Fitting a minibinder to a putative pre-16S rRNA nuclease

A phenylalanine on a loop of the target, a putative pre-16S rRNA nuclease from Erysipelotrichaceae, lies against two helices of a 90-residue minibinder. Every structure and outcome described here comes from prediction, and no binding has been measured.

Target sequence: MKKYLGLDLGSVTCGVSWSDTGFIAGTVKTIRFQPDDYDSALDQILMLCREMNPDQIVLGLPLLENGDAAERAQICMEFGKQLEQEAGIPVFLQDERNTTQESEAIMLDLDISRKHRKKKIDQLAAVAILQRYLDTQVK

Starting binder: DELVRAVAEEMKKYVKKELEEMKKEKDNTREEYIADYKFMVWHFDEQEKHFMKIIKDNPELRKEFKKDMKKLRKEMEEEFLKFLEEAENQ

Modelled complex:
Amino acid sequence: MKKYLGLDLGSVTCGVSWSDTGFIAGTVKTIRFQPDDYDSALDQILMLCREMNPDQIVLGLPLLENGDAAERAQICMEFGKQLEQEAGIPVFLQDERNTTQESEAIMLDLDISRKHRKKKIDQLAAVAILQRYLDTQVK
Amino acid sequence: DELVRAVAEEMKKYVKKELEEMKKEKDNTREEYIADYKFMVWHFDEQEKHFMKIIKDNPELRKEFKKDMKKLRKEMEEEFLKFLEEAENQ
């Protein structure tokens, strides 16, 4: 079965998700780096790739609501290209519109304590990105 | 059978990982451990629902998977309760 690494790249963190089967996605960790230090983010992700050996990488693509690519999406596209070149693993871009909003709504419904809410939101967003991609692959 | 087994083993790995990470968190109150566990159960339930939709047209796979999930949920709860009792005693 193919193995998948999911990525939710932000300006100071990158959420990481995983799938062994291509059917369900789960959490791995959140990578932290200095604001906009994508070289550090890339180095840490490359280390994860060596440890976990994914067959595919799925990177969230933060399009605007109307589907246009803006600055954040262009940063993610460039990062994905560099990651693919250096890891030697195919990188696929996944439309992530509304995944953070969906995660926030879930946390409010679950009445999770404030201490744990932000961490869980970040974890869910990375999982949602990968799960959306996986759902397009199942027939 | 191979498909259901593979997904069940993957879910077991996530549960085991999350429980071990919870046990490593020091200075958590009882309420904080319970909150972490509730989120873990919610996430487990969402993964189960998701795969049940994927196998919606196969009654035998659905039956087999539900049986595996019931067993895994019981094991998860037993391990958490044992940990919570141990944390309260020391």
């Amino acid at each position: 079965m193919k193995k998948y690494l999911g990525l939710d790249l932000g300006s100071v963190t990158c959420g990481v998700s995983w799938s062994d089967t291509g059917f369900i996605a789960g959490t791995v960790k959140t990578i932290r780096f200095q604001p906009d230090d994508y070289d550090s983010a890339l180095d840490q992700i490359l280390m994860l790739c060596r440890e976990m050996n994914p067959d595919q990488i799925v990177l969230g693509l933060p399009l605007l609501e109307n589907g246009d690519a803006a600055e954040r999406a262009q940063i993610c596209m460039e990062f994905g290209k560099q990651l693919e070149q250096e890891a030697g693993i195919p990188v696929f871009l996944q439309d992530e519109r509304n995944t953070t909003q969906e995660s926030e709504a879930i946390m409010l419904d679950l009445d999770i304590s404030r201490k744990h809410r932000k961490k869980k939101i970040d974890q869910l967003a990375a999982v949602a990105i990968l799960q959306r991609y996986l759902d397009t692959q199942v027939k | 059978d191979e498909l259901v087994r593979a997904v069940a083993e993957e879910m077991k790995k996530y549960v085991k990982k999350e429980l071990e990470e919870m046990k490593k968190e020091k200075d958590n109150t009882r309420e904080e451990y319970i909150a972490d566990y509730k989120f873990m159960v919610w996430h487990f339930d969402e993964q189960e629902k998701h795969f049940m939709k994927i196998i919606k047209d196969n009654p035998e796979l659905r039956k087999e998977f539900k049986k595996d999930m019931k067993k895994l949920r019981k094991e998860m709860e037993e391990e958490f309760l044992k940990f919570l009792e141990e944390a309260e005693n020391q």

That residue, the target's Phe23, meets binder Leu3 and Val7 on the first helix and Phe51 and Ile54 on the second. The second helix also runs along the target's helices, toward Lys115. Each mutant is made from the incumbent, the best design so far, and compared with it. Changes always refer to the binder.

The first mutant combines A6V and E10R in the first helix. Ala6 touches target Met1, while Glu10 nestles against target Ser19, Asp20, Thr21 and Ile24, hydrogen-bonding to the Asp20 and Thr21 backbone and the Thr21 side chain. The mutant ranks far lower. Val6 keeps its contact and Arg10 pairs with Asp20, but the new salt bridge may be poor compensation for the lost hydrogen bonds.

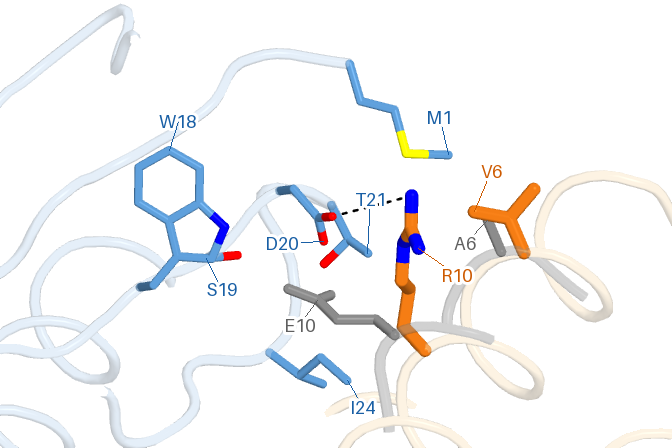
E10R and A6V near target Met1, Asp20 and Thr21, with old side chains gray, new ones orange and target residues blue. Only one of the repeated predictions is pictured each time, with dashes for its possible hydrogen bonds; a bond that most other predictions lack is treated as absent in the text.

E10S shortens the same glutamate, and F51S replaces a ring resting on target Phe23. This pair scores below the incumbent. Ser10 retains only a hydrogen bond to target Asp20, and Ser51 leaves Phe23, so both probably reach too little of the loop.

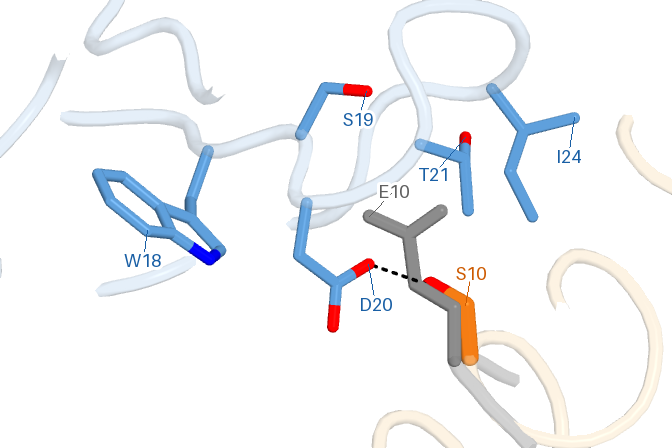
E10S beside target Asp20 and Thr21.

The next mutant joins E10T to E32K, F39I and I54F in the second helix. Glu32 pairs with target Lys115, Phe39 lies against target Met107, Lys120 and Leu124, and Ile54 touches Phe23. It underperforms in silico. Ile39 and Phe54 add contacts with target Ile112 and Val138, respectively, but Thr10 lacks the loop hydrogen bonds and Lys32 forfeits the salt bridge. These polar losses may outweigh the added packing.

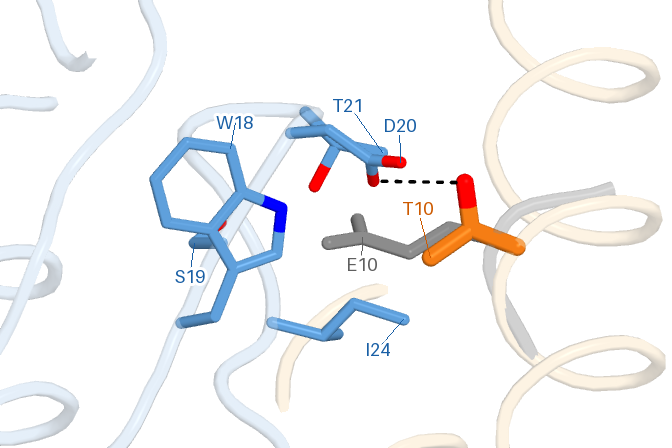
E10T beside target Thr21 and Ile24.

A35D and H43I alter second-helix residues with little involvement: Ala35 has no lasting contact, and His43 only grazes target Ala25, Thr27 and Val127. The mutant ranks higher and becomes the incumbent. Asp35 touches target Ile112 and hydrogen-bonds to both backbone and side chain of Ser113, as suits a carboxylate beside a loop. Ile43 remains marginal, so Asp35 is the likelier contributor, although neither is tested alone.

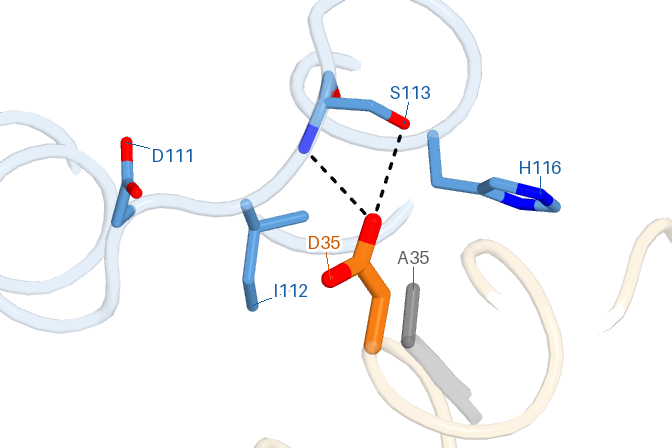
A35D beside target Ile112 and Ser113.

D27L, D36Y, F39Y and F51E come together. Asp27, in a binder loop, brushes target Lys115; Asp36 now pairs with target Lys120; Phe39 and Phe51 keep their hydrophobic partners. The result falls far below the incumbent. No reliable binding arrangement is predicted, so contacts cannot identify the cause.

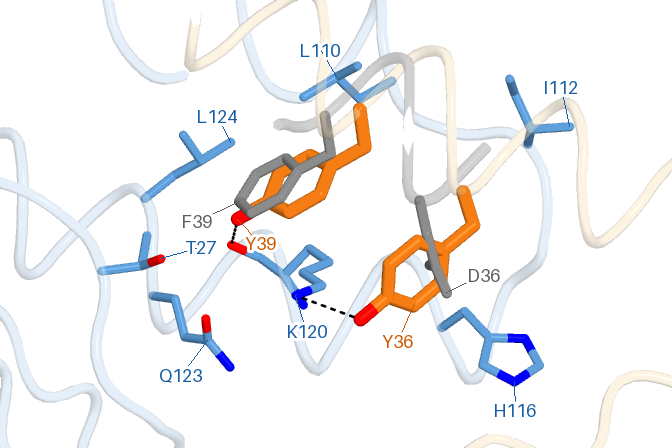
F39Y and D36Y near target Lys120, Gln123 and Leu124.

Another mutant carries Y14R, D36F, W42F and I43A. Besides Asp36 and the marginal Ile43, it replaces Tyr14, which lies on target Gly26 and hydrogen-bonds to Thr27, and Trp42, which covers target Ile106, Leu110 and Leu124. It underperforms heavily in silico. Arg14 bonds to the backbone of target Trp18 and Ile24, Phe42 keeps its partners, and Ala43 loses contact. Phe36 gives up the Lys120 salt bridge, one plausible cost among several.

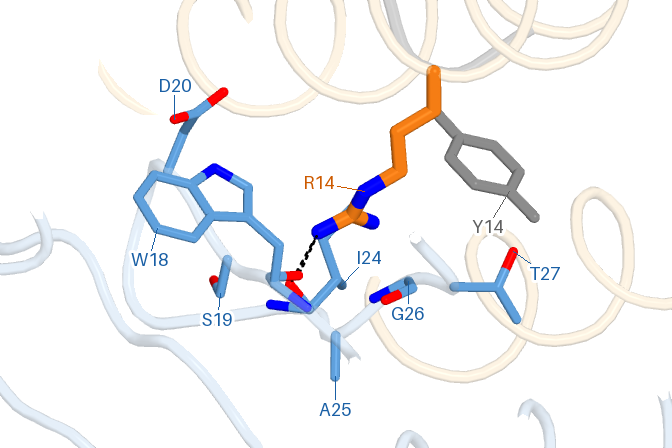
Y14R near target Trp18, Ile24 and Gly26.

E10Q neutralizes the loop-binding glutamate, while F39I replaces a ring that now also touches target Thr27. The mutant ranks lower. Gln10 preserves the hydrogen bonds and adds one to the backbone of target Ile24, whereas Ile39 gains Ile112 but loses Thr27 and Met107. Poorer filling at position 39 may be responsible, though the charge at 10 could also matter.

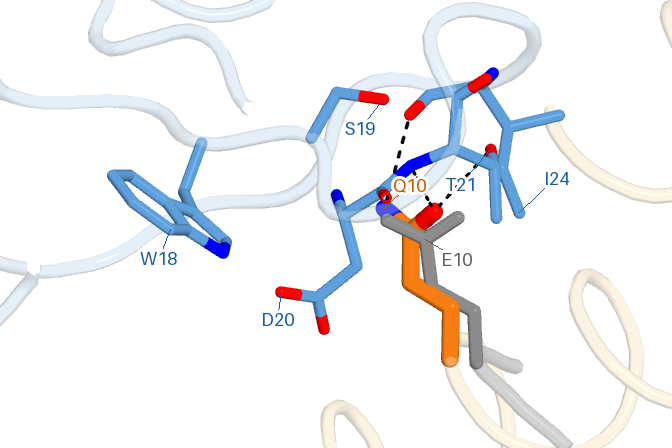
E10Q beside target Asp20, Thr21 and Ile24.

Y14V and K17R change two residues facing a target strand, both hydrogen-bonded to its Thr27. The mutant scores level with the incumbent, which stays. Val14 hardly reaches the strand, while Arg17 keeps the backbone bond and adds contact with target Val28. Either the effects cancel or the tyrosine contributes little.

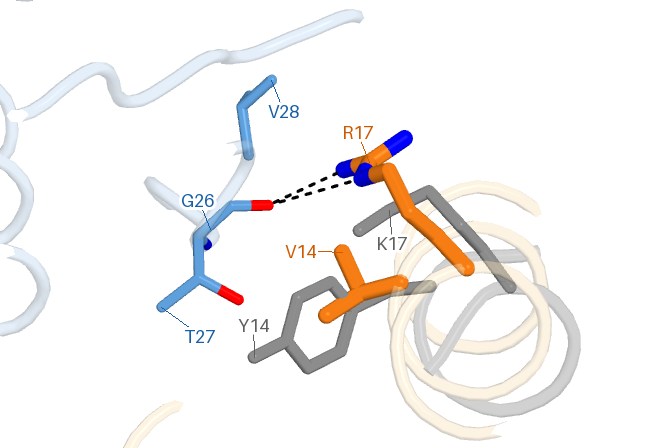
K17R and Y14V along target Gly26, Thr27 and Val28.

E10K reverses the charge at the target's Asp20 loop, and I43L exchanges a residue only loosely touching the target. This mutant ranks far lower. Leu43 stays peripheral. Lys10 pairs with Asp20 but loses the hydrogen bonds, and binder Val7 leaves target Phe23 and Ile24, suggesting a poorly seated first helix.

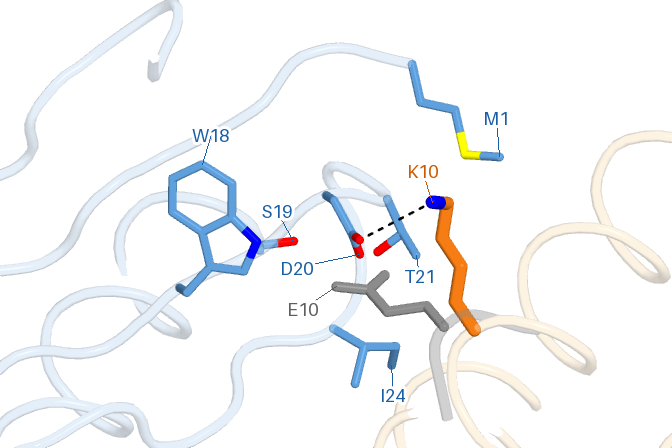
E10K near target Met1, Asp20 and Thr21.

Y33K changes a residue without steady target contact, and W42Y replaces the ring over target Ile106, Leu110 and Leu124. The mutant outperforms the incumbent in silico and takes its place. Tyr42 covers the same hydrophobic patch, Lys33 makes no contact, and binder Lys13 regains a salt bridge with target Asp20. A smaller ring seems sufficient, but the contacts do not clearly explain the gain.

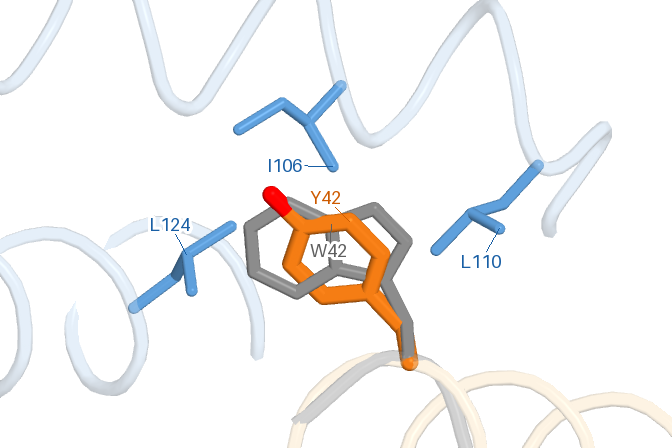
W42Y against target Ile106, Leu110 and Leu124.

E32P, D36Q, K38L and F39Y all fall in the second helix. Glu32 and Asp36 pair with target Lys115 and Lys120, Lys38 bonds to the backbone of target Leu110, and Phe39 sits among the target's hydrophobic side chains. The mutant scores far below the incumbent. Tyr39 gains a hydrogen bond to target Gln123, but both salt bridges and the backbone bond disappear. Those losses probably hurt, and proline may also distort the helix.

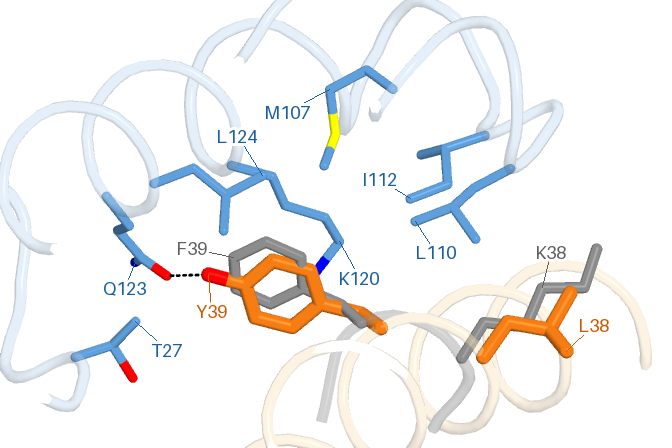
F39Y and K38L near target Leu110, Lys120 and Gln123.

E10D, D35T, F39L and Q47F alter Phe39 and three hydrogen-bonding residues: Glu10 at target Thr21, Asp35 at target Ser113, and Gln47 at the backbone of target Ala25. The ranking is far lower. The prediction cannot place this binder with confidence, perhaps because several anchors are disturbed at once.

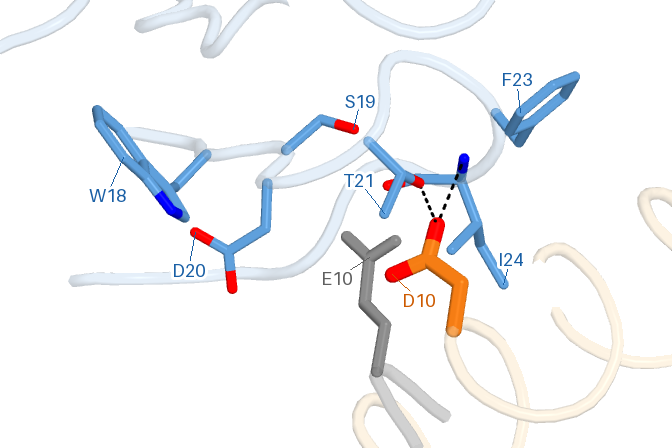
E10D near target Asp20 and Thr21.

F39E puts a charge where the ring meets target Met107, Ile112 and Leu124, and H50Y enlarges a residue touching target Gln131. The mutant underperforms by a wide margin in silico. Tyr50 reaches target Phe23 and hydrogen-bonds to Asp135, but Glu39 touches only Lys120. A carboxylate probably suits this largely nonpolar pocket badly.

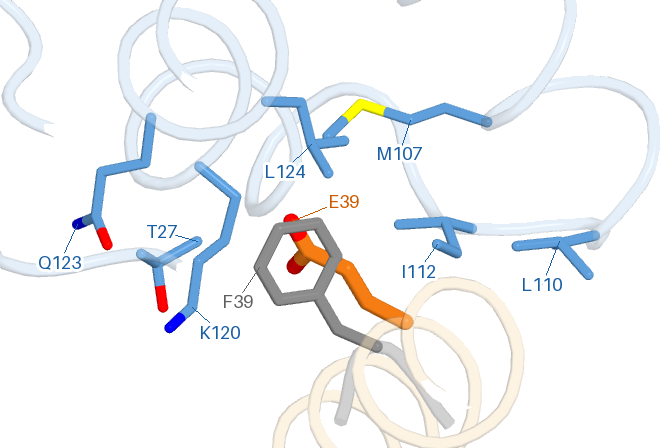
F39E near target Met107, Lys120 and Leu124.

E10S and F39S shrink the residues at the Asp20 loop and in that pocket. The mutant ranks lower. Ser10 holds only target Asp20 and Ser39 only target Lys120, while binder Val7 and Phe51 lose Phe23. Both serines appear too short to replace the original contacts.

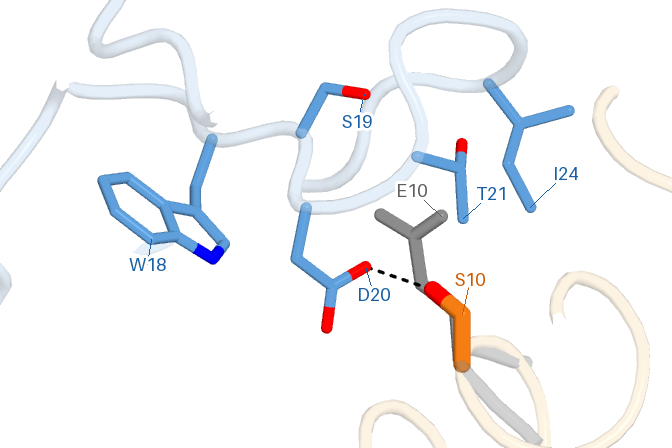
E10S near target Ser19, Asp20 and Thr21.

K24N, E32D, H50A and I54V each shorten a side chain. Binder Lys24 has no steady contact, Glu32 meets target Lys115 and His116, His50 touches Gln131, and Ile54 lies on Phe23 and Val138. Scoring above the incumbent, this mutant replaces it. Asp32 keeps the salt bridge and Val54 its packing, while Ala50 only skims the target and Asn24 stays clear. The contacts leave the improvement unexplained.

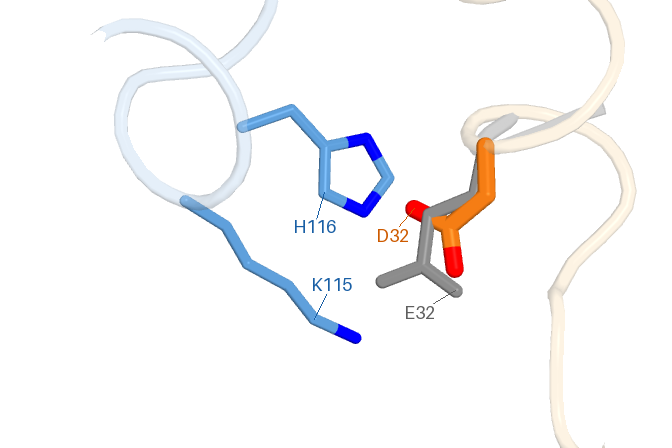
E32D beside target Lys115 and His116.

E10K is now paired with K38V, which replaces the lysine bonded to the backbone of target Leu110. The mutant scores below the incumbent. Val38 rests on target Leu110 and Ile112 without that bond. Lys10 again trades the loop hydrogen bonds for a salt bridge with Asp20, and binder Ala6 and Val7 lose contacts, so the first helix may again sit less snugly.

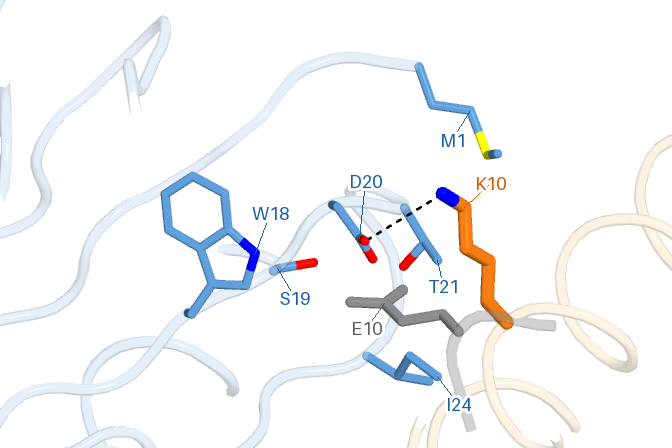
E10K beside target Asp20 and Thr21.

The best design overall carries A35D, H43I, Y33K, W42Y, K24N, E32D, H50A and I54V. It ranks far higher than the start, with a confidently predicted interface.

Final binder: DELVRAVAEEMKKYVKKELEEMKNEKDNTREDKIDDYKFMVYIFDEQEKAFMKVIKDNPELRKEFKKDMKKLRKEMEEEFLKFLEEAENQ

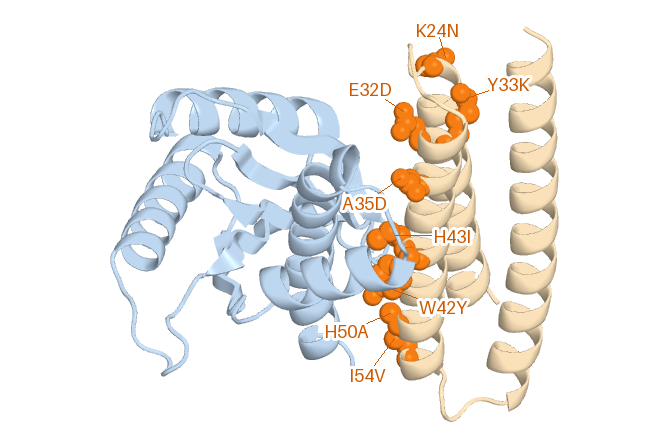
The final complex, with the target pale blue, the binder pale orange and side chains that differ from the start as orange spheres.

Against this target, the predictions favor glutamate at binder position 10, hydrogen-bonded to the Asp20 and Thr21 loop despite the nearby like charge, and phenylalanine at 39, against target Met107 and Leu124. Every mutant altering either ranks lower, although always with accompanying changes. They also favor an aromatic ring at 42, where tyrosine suffices, and nonpolar side chains at 3, 7, 51 and 54 around target Phe23.

The favored polar contacts are aspartate at 35 for target Ser113, acids at 32 and 36 for Lys115 and Lys120, and Lys38 and Gln47 for the target backbone. Positions 14 and 50 appear more tolerant. The predictions argue against a positive charge at 10, small or polar residues at 39 and 51, and giving up the salt bridges to the target's lysines.